Our target is an acylphosphatase from an Erysipelotrichaceae bacterium, a small enzyme of a family that hydrolyzes acyl phosphates. The site spans a face of its beta sheet, a loop and part of a helix.

Here is the target: MENNIRYLMIAQGRVQRVGFRNYCRLYALKNNITGSVKNLDNDMVQIEAQGTKENLDKFIKAIKLGNMFIRVDDLSFKKIPLKENEKNFITIY

And here is our starting antibody Fv: VH: QVQLVQSGAEVKKPGSSVKVSCKASGGSFSYERMSWVRQAPGQGLEWMGSIIPKFDIKNYAQKFQGRVTITADESTSTAYMELSSLRSEDTAVYYCARDRVQRGYHWGQGTLVTVSS VL: DIQMTQSPSSVSASVGDRVTITCRASQGISSWLNWYQQKPGKAPKLLIYAASRLESGVPSRFSGSGSGTDFTLTISSLQPEDFATYYCQQTYNSRTFGQGTKVEIK

The two are predicted to dock like this:
């Protein structure tokens, strides 16, 4: 029934050690997004996000906006296969 | 430190394809976006597309969708841009560039592709 | 794709002049805009990123401003090495360059 999409996203900029993963989790909750977020070894952050197109667009807009500590300079993403029965948005360490 | 060396100039007939290579040395090839930009004689810069090699995240400008294919080989640190169904208006210098917004772009030397009958 | 329109197409100016170049996006791009300088036979060089942030090593006579759809590059006092072509580039959704502005010696 739902028109869900799943994205793999890569964020670059001032996105590590600035509260970005928690920011992603909070905005995922606000927009009914399930998935995960983790730091990569190269100052990048990987996000998997699943939800409706409308909710993903709101989530992406929030990520691009950031705050006084978080500055996203680039956000790239592609569609990936849906994940069944995913209920949460989690941080992977 | 980061160096981008592109393949040599090519002369092509209309309707054929060209594949330009861009070998990177230094830096972290797999995780950094590699963009392809062309510049026709006397014209401005035209972004064609990009890849983040590790994740195979590809984006193409709408104008080139369906004609351009961008790939990467992590083992050789080489990116490729293939443009098919060439026309005379595709005559241009083709650049690869490391697309690092925070640190400026590192550009290859350019590859002249001439399309003529 | 987001279209980027620069004005003017060219400007004829003297050393010491203030030069202003504008760039308009076809939709809002927040502050996700870069400015590049290109001299003949050379690859473009980044001047300004995030609309207003000066790239390291770029002279302070260069400045950028704007947000949303309207952006400006200003050269406060033109120097001989500043005669070049300037491009804006949006990075909000994919990438798009403006058509360029050539700054020529008068």
């Amino acid at each position: 029934m739902e028109n869900n999409i799943r994205y793999l996203m890569i964020a670059q900029g001032r996105v590590q050690r600035v509260g970005f993963r928690n920011y992603c989790r909070l905005y995922a909750l606000k927009n009914n997004i399930t998935g995960s977020v983790k730091n990569l070894d190269n100052d990048m952050v990987q996000i998997e996000a699943q939800g409706t197109k409308e909710n993903l667009d709101k989530f992406i807009k929030a990520i691009k906006l950031g705050n006084m500590f978080i500055r996203v300079d680039d956000l790239s993403f592609k569609k990936i296969p849906l994940k069944e029965n995913e209920k949460n948005f989690i941080t992977i360490y | 430190q980061v160096q981008l060396v592109q393949s040599g100039a090519e002369v092509k007939k209309p309707g054929s394809s060209v594949k330009v290579s861009c070998k990177a040395s230094g830096g972290s090839f797999s995780y950094e976006r590699m963009s392809w930009v062309r510049q026709a004689p006397g014209q401005g810069l035209e972004w064609m597309g990009s890849i983040i090699p590790k994740f195979d995240i590809k984006n193409y400008a709408q104008k080139f969708q369906g004609r351009v294919t961008i790939t990467a080989d992590e083992s050789t640190s080489t990116a490729y841009m293939e443009l098919s169904s060439l026309r005379s208006e595709d005559t241009a210098v083709y650049y690869c560039a490391r697309d690092r917004v925070q640190r400026g772009y590192h550009w290859g030397q350019g590859t002249l592709v001439t399309v003529s009958s | 794709d987001i279209q980027m329109t620069q004005s003017p197409s060219s400007v004829s100016a003297s050393v010491g002049d203030r030069v202003t170049i504008t760039c308009r996006a076809s939709q809002g791009i927040s502050s996700w805009l870069n400015w590049y300088q290109q001299k003949p036979g050379k690859a473009p060089k980044l001047l300004i990123y995030a609309a207003s942030r000066l790239e390291s090593g770029v002279p302070s006579r260069f400045s950028g401003s704007g947000s949303g759809t309207d952006f400006t590059l200003t050269i406060s006092s033109l120097q001989p090495e500043d005669f070049a072509t300037y491009y804006c580039q949006q990075t909000y959704n994919s990438r798009t360059f403006g058509q360029g502005t050539k700054v020529e010696i008068k």

Binder residues carry HC for heavy chain or LC for light chain, numbered sequentially along each; residues without a prefix are the target's. The sheet offers hydrophobic L8, I10, L40 and M44, and a strand running from V72 through acidic D73 and D74 to K78. The helix contributes K61, K64 and L65. Every structure and binding outcome here comes from computation, not measurement.

## HC 31 and 55

We begin with HC Y31->F and HC F55->L. The tyrosine rests on N42 and M44; the phenylalanine lies against L8, I10 and L40, with its backbone hydrogen-bonded to K78. Predicted affinity after these changes stands far below that of the running best, our starting design. No reliable pose emerges. The lost hydroxyl or the smaller hydrophobic surface could be responsible.

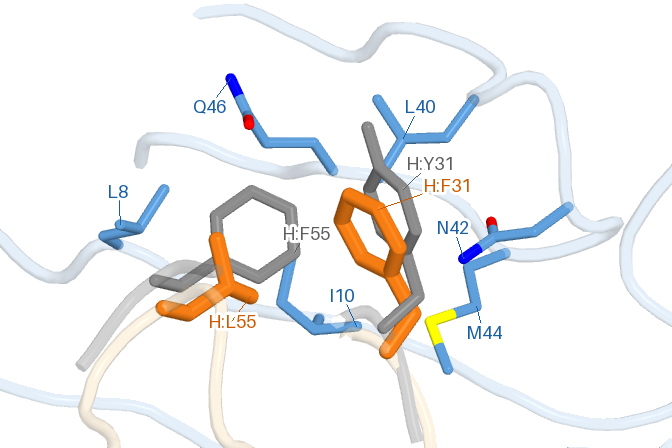
HC F55->L and HC Y31->F near L8, I10, L40, N42 and M44, with old side chains gray, new ones orange and target residues blue. Only one of the repeated predictions is pictured each time, with dashes for its possible hydrogen bonds; the text follows the consensus of the predictions, so the two can differ.

## HC 34 and LC 55

Next come HC M34->I and LC E55->D, at positions with no steady hold on the target. When the pair is modeled, the complex is destabilized. Neither new residue makes contact, but the interface shifts: HC R33 gains a hydrogen bond to Q12, while HC D56 loses its backbone bond to K78. Any effect is presumably indirect.

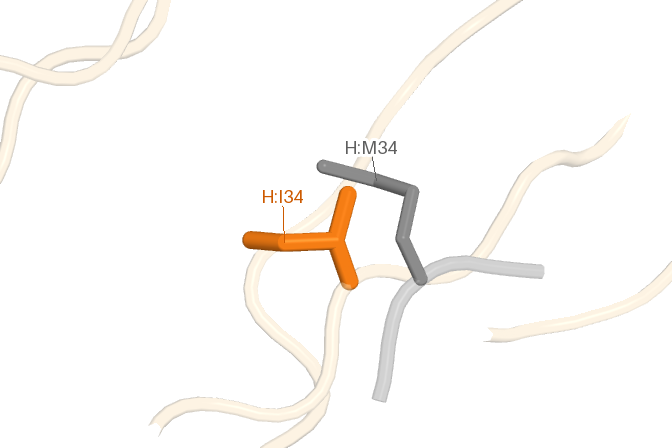
HC M34->I, with no target residue near enough to draw.

## LC 55

Now take LC E55->D alone, shortening that noncontacting CDR-L2 side chain by one carbon. Binding-wise, the variant is predicted to be impaired. The aspartate stays clear of the target, yet LC W32 trades K64 and V72 for R71. This change could account for the previous result, though the contacts don't show how it acts.

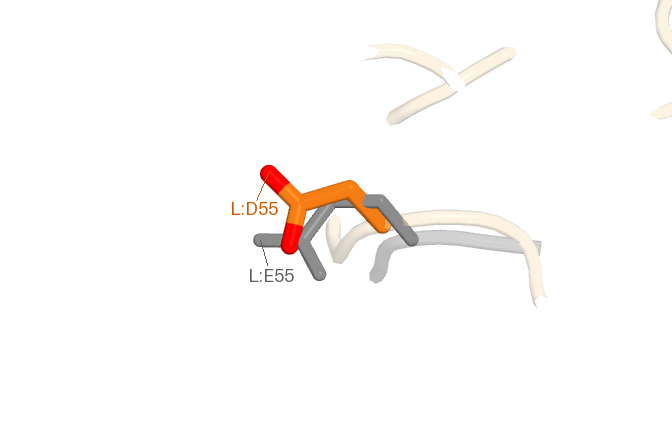
LC E55->D, with the old binder laid onto the new pose and no target residue in range.

## HC 52 and LC 92

We pair HC I52->V with LC Y92->L. The isoleucine grazes S76; the tyrosine leans on K64 and hydrogen-bonds to it through the backbone. This variant is expected to bind much less tightly than the running best. Both replacements keep those same contacts, which leaves the drop unexplained.

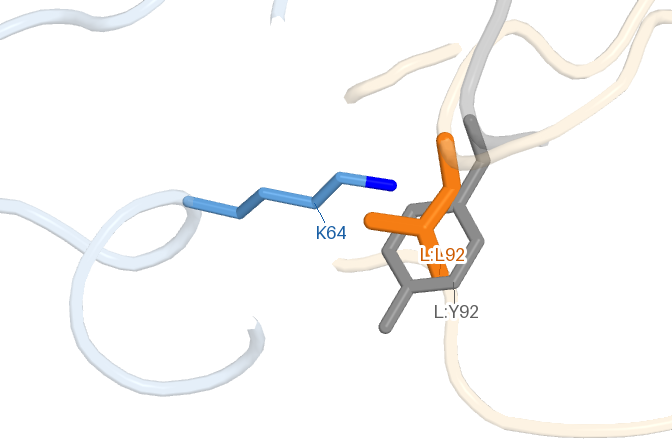
LC Y92->L beside the target's K64.

## LC 95

LC R95->T replaces a CDR-L3 arginine that forms a salt bridge with D74. Computed affinity afterward stands below that of the running best. Threonine, short and neutral, makes no lasting contact. Since this is a single change, we can reasonably infer that the charge pair helps.

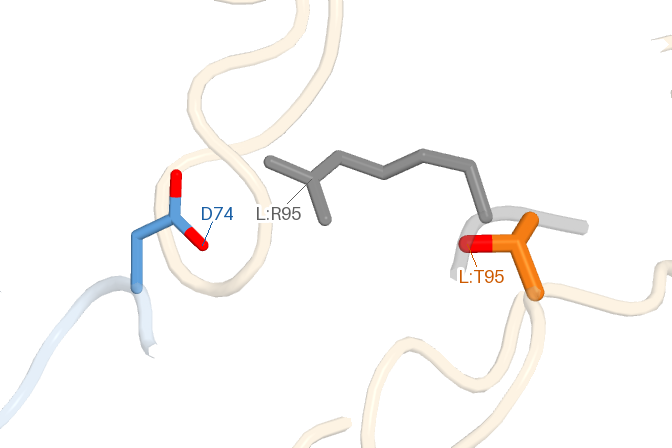
LC R95->T with the target's D74.

## HC 33

HC R33->E changes the other partner of D74, an arginine in CDR-H1 that also hydrogen-bonds to S76. When we model it, the complex is strongly destabilized. The variant finds no dependable pose, probably because a carboxylate facing D74 turns attraction into repulsion.

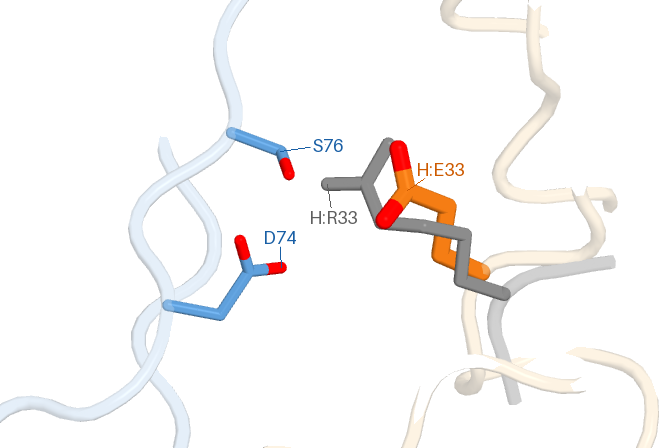
HC R33->E near D74 and S76, with the variant laid onto the earlier design's pose.

## HC 32 and 52

HC E32->S and HC I52->L alter residues that only brush M44 and S76, respectively. Binding-wise, the prediction is essentially unchanged, and we keep the starting design. The serine makes no steady contact, the leucine reaches I10, and HC D56 loses its bond to K78. Small gains and losses may cancel.

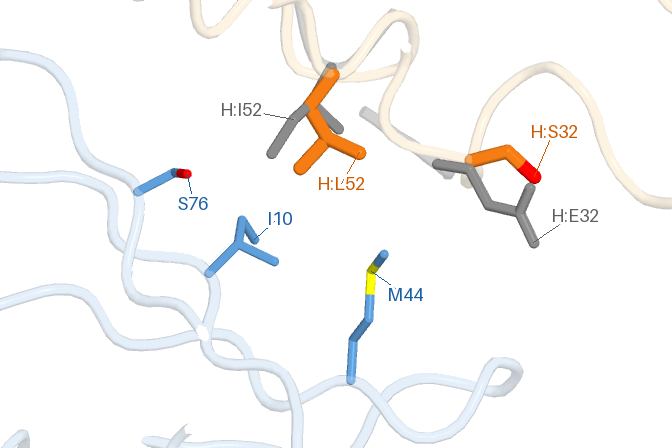
HC I52->L and HC E32->S near I10, M44 and S76.

## HC 33 and LC 92

Consider HC R33->Y with LC Y92->Q, replacing the arginine that holds D74 and S76 and the tyrosine on K64. The variant is predicted to bind less tightly than the running best. The new tyrosine hydrogen-bonds to D74 and S76 but cannot supply a salt bridge. The glutamine lets go of K64, as does LC W32. Either the missing charge or the looser hold on the helix could matter.

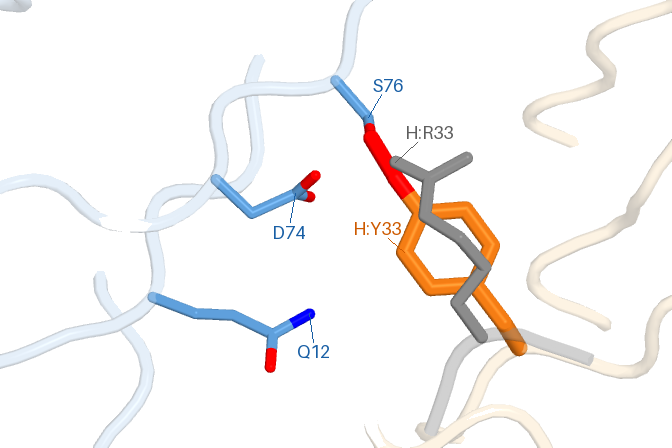
HC R33->Y among Q12, D74 and S76.

## HC 101

HC V101->P alters a CDR-H3 valine that sits against D73. Predicted affinity after this change stands above that of the running best, so we carry it forward. Proline keeps D73 and adds Q12. Its ring restricts the backbone, and may hold the loop in a shape that fits the sheet.

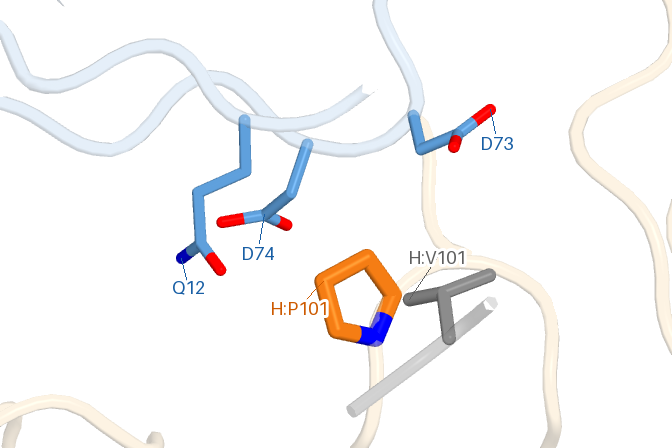
HC V101->P with Q12, D73 and D74.

## HC 57

HC I57->V removes one carbon from a CDR-H2 residue nestled among I10, S76, F77 and K78. In the model, the complex is severely destabilized. There is no trustworthy pose to inspect, but such a cost for so small a change suggests that isoleucine fits this spot closely.

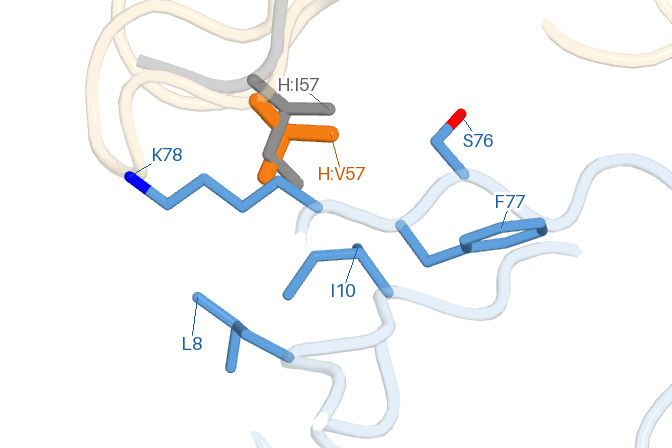
HC I57->V near L8, I10, S76, F77 and K78.

## HC 58 and 102

Here we make HC K58->I and HC Q102->G. The lysine has no steady target contact, and the glutamine lies against D73. Binding-wise, the variant is predicted to be improved, and both changes stay. The isoleucine makes no contact, the glycine just grazes D73, and HC F55 gains M44. Glycine may let the loop settle more comfortably, but we cannot divide the credit.

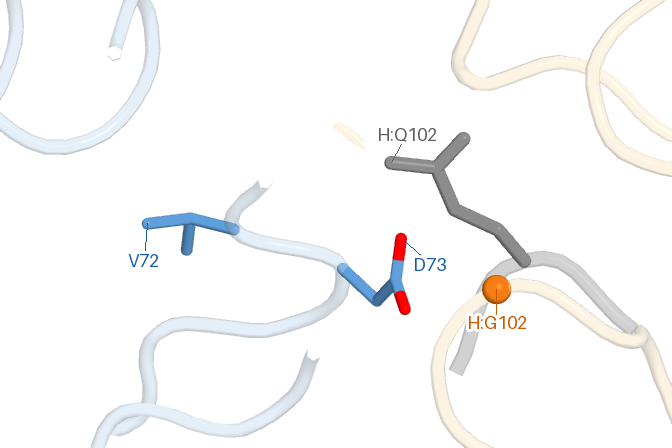
HC Q102->G beside V72 and D73.

## HC 33 and LC 30

HC R33->K comes with LC S30->L. The arginine engages D74 and S76, while the CDR-L1 serine has no regular partner on the target. This variant is expected to bind more tightly than the running best, and takes its place. Lysine preserves both the salt bridge and the hydrogen bond, and leucine packs against K64 and L65. That added hydrophobic contact with the helix is a plausible reason, though neither change is tested alone.

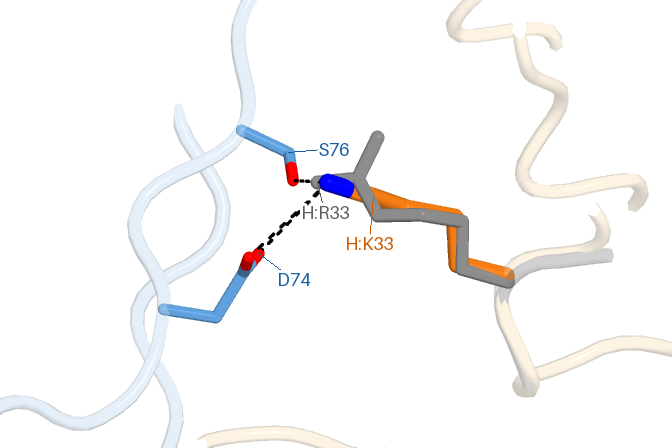
HC R33->K with D74 and S76.

## HC 33 and LC 32

Now HC K33->R restores the arginine at D74 and S76, while LC W32->Y replaces a tryptophan spanning K64, V72, D73 and D74. Computed affinity stands below that of the running best. Arginine makes the same contacts as lysine. Tyrosine hydrogen-bonds to the backbones of K64 and V72, but packs only against K64. The broad indole may be worth more than those bonds, although the arginine could share the blame.

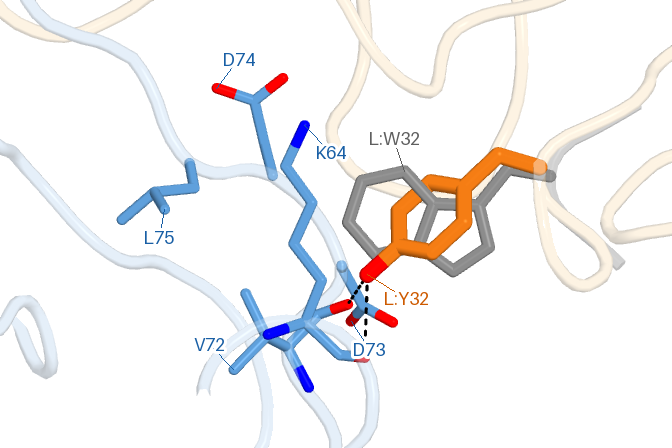
LC W32->Y near K64, V72, D73, D74 and L75.

## HC 57 and 101

We combine HC I57->W and HC P101->N. The isoleucine touches I10 and S76 through K78; the proline now covers Q12, D73 and D74. When these changes are modeled, the complex is greatly destabilized. Tryptophan loses I10, and both HC F55 and HC D56 lose their backbone bonds to K78, as though the bulk displaces CDR-H2. Asparagine hydrogen-bonds to Q12 but gives up both aspartates, which may also cost.

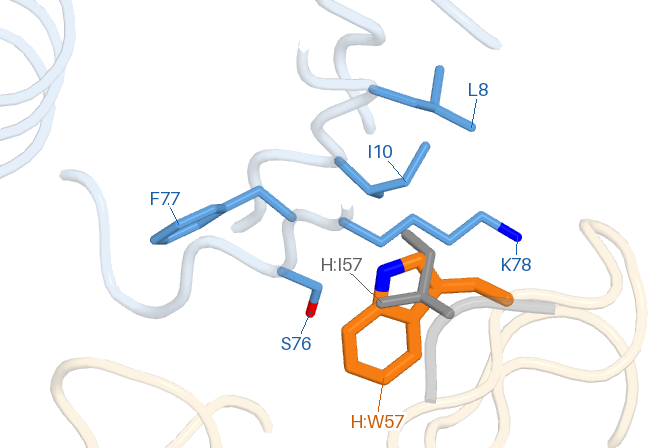
HC I57->W near L8, I10, S76, F77 and K78.

## HC 55 and LC 92

HC F55->G and LC Y92->H change the ring lying on I10, L40 and M44, and the ring lying on K64. Binding-wise, the variant is predicted to be badly impaired. Glycine keeps the backbone bond to K78 but has no side chain to cover the hydrophobic patch, a likely penalty. Histidine holds K64 as before, yet LC L30 and LC W32 slip off the helix.

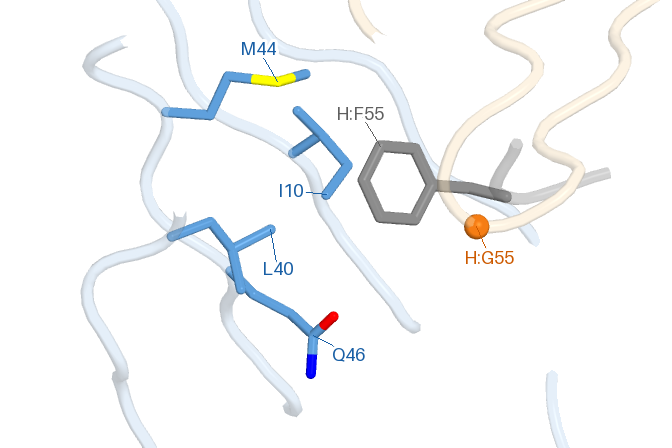
HC F55->G with I10, L40, M44 and Q46.

## HC 57 and LC 92

HC I57->Q is paired with LC Y92->F, replacing the isoleucine between I10 and the S76 strand, and the tyrosine at K64. The variant is modeled as binding less tightly than the running best. Phenylalanine retains the K64 contacts. Glutamine hydrogen-bonds to S76 and the L8 backbone but no longer packs on S76 or F77, while HC K33 loses its bond to S76 and HC F55 its bond to K78. New polar contacts may be a poor trade for a snug fit.

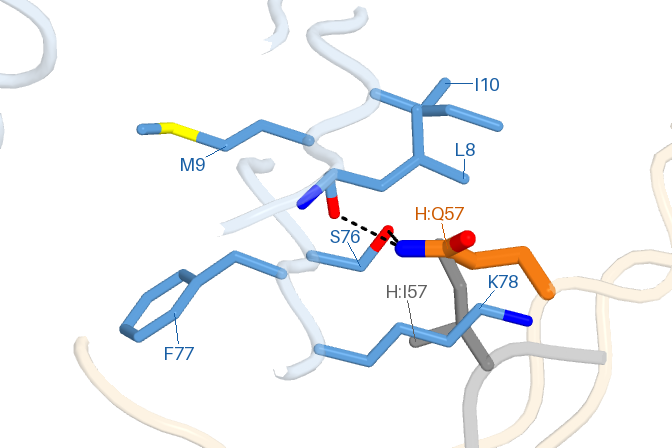
HC I57->Q among L8, I10, S76, F77 and K78.

## HC 102 and LC 92

Take HC G102->K with LC Y92->S. In the running best, the glycine forms a backbone-to-backbone hydrogen bond with D73, and the tyrosine still rests on K64. Predicted affinity after these changes stands below that of the running best. Lysine lies against D73 without that bond and brings its positive charge near R71. Serine adds a hydrogen bond to K64 but gives up the packing. Repulsion and lost surface may both contribute.

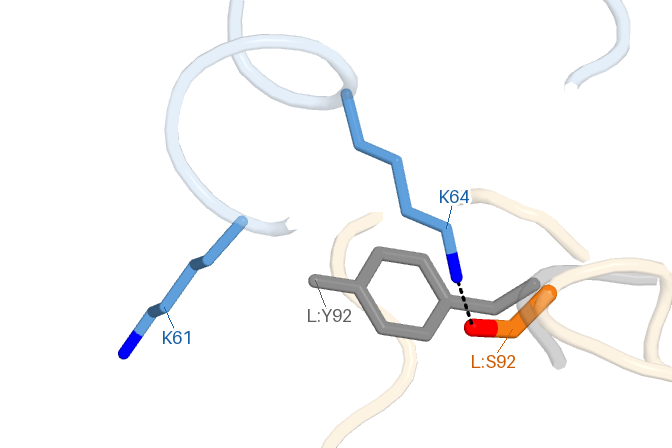
LC Y92->S near K61 and K64.

## What the target wants

Our best design overall carries HC R33->K, HC K58->I, HC V101->P, HC Q102->G and LC S30->L. Its predicted binding is far better than at the start, and its interface is modeled with confidence.

Here is its sequence: VH: QVQLVQSGAEVKKPGSSVKVSCKASGGSFSYEKMSWVRQAPGQGLEWMGSIIPKFDIINYAQKFQGRVTITADESTSTAYMELSSLRSEDTAVYYCARDRPGRGYHWGQGTLVTVSS VL: DIQMTQSPSSVSASVGDRVTITCRASQGILSWLNWYQQKPGKAPKLLIYAASRLESGVPSRFSGSGSGTDFTLTISSLQPEDFATYYCQQTYNSRTFGQGTKVEIK

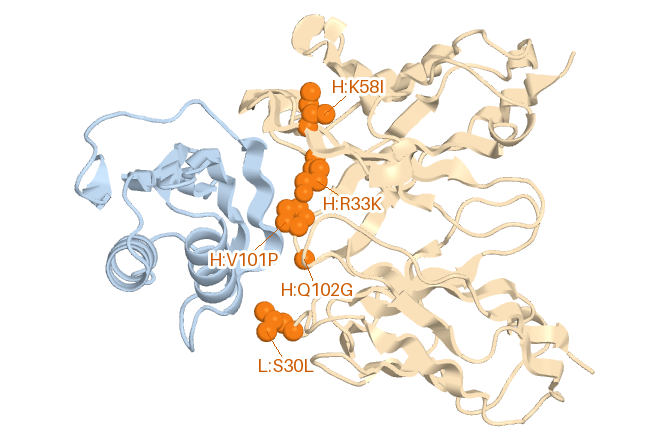
The whole final complex, with the target pale blue, the binder pale orange and side chains that differ from the start as orange spheres.

The predictions favor positive charge around D74, supplied by lysine or arginine at HC 33 and arginine at LC 95. On the sheet's hydrophobic patch they favor phenylalanine at HC 55 and, more clearly, isoleucine at HC 57, with the CDR-H2 backbone bonded to K78. Beside D73 they favor a compact CDR-H3, with proline at HC 101 and glycine at HC 102. Toward the helix they favor broad nonpolar surfaces: leucine at LC 30, tryptophan at LC 32 and tyrosine at LC 92. Those three preferences, like the ones at HC 55 and HC 102, rest on paired changes and are less certain.

The models argue against an acid facing D74, resizing HC 57, trading packing for extra hydrogen bonds, and perhaps placing positive charge near R71. And as LC E55->D shows, even a conservative change away from the interface can lower predicted binding.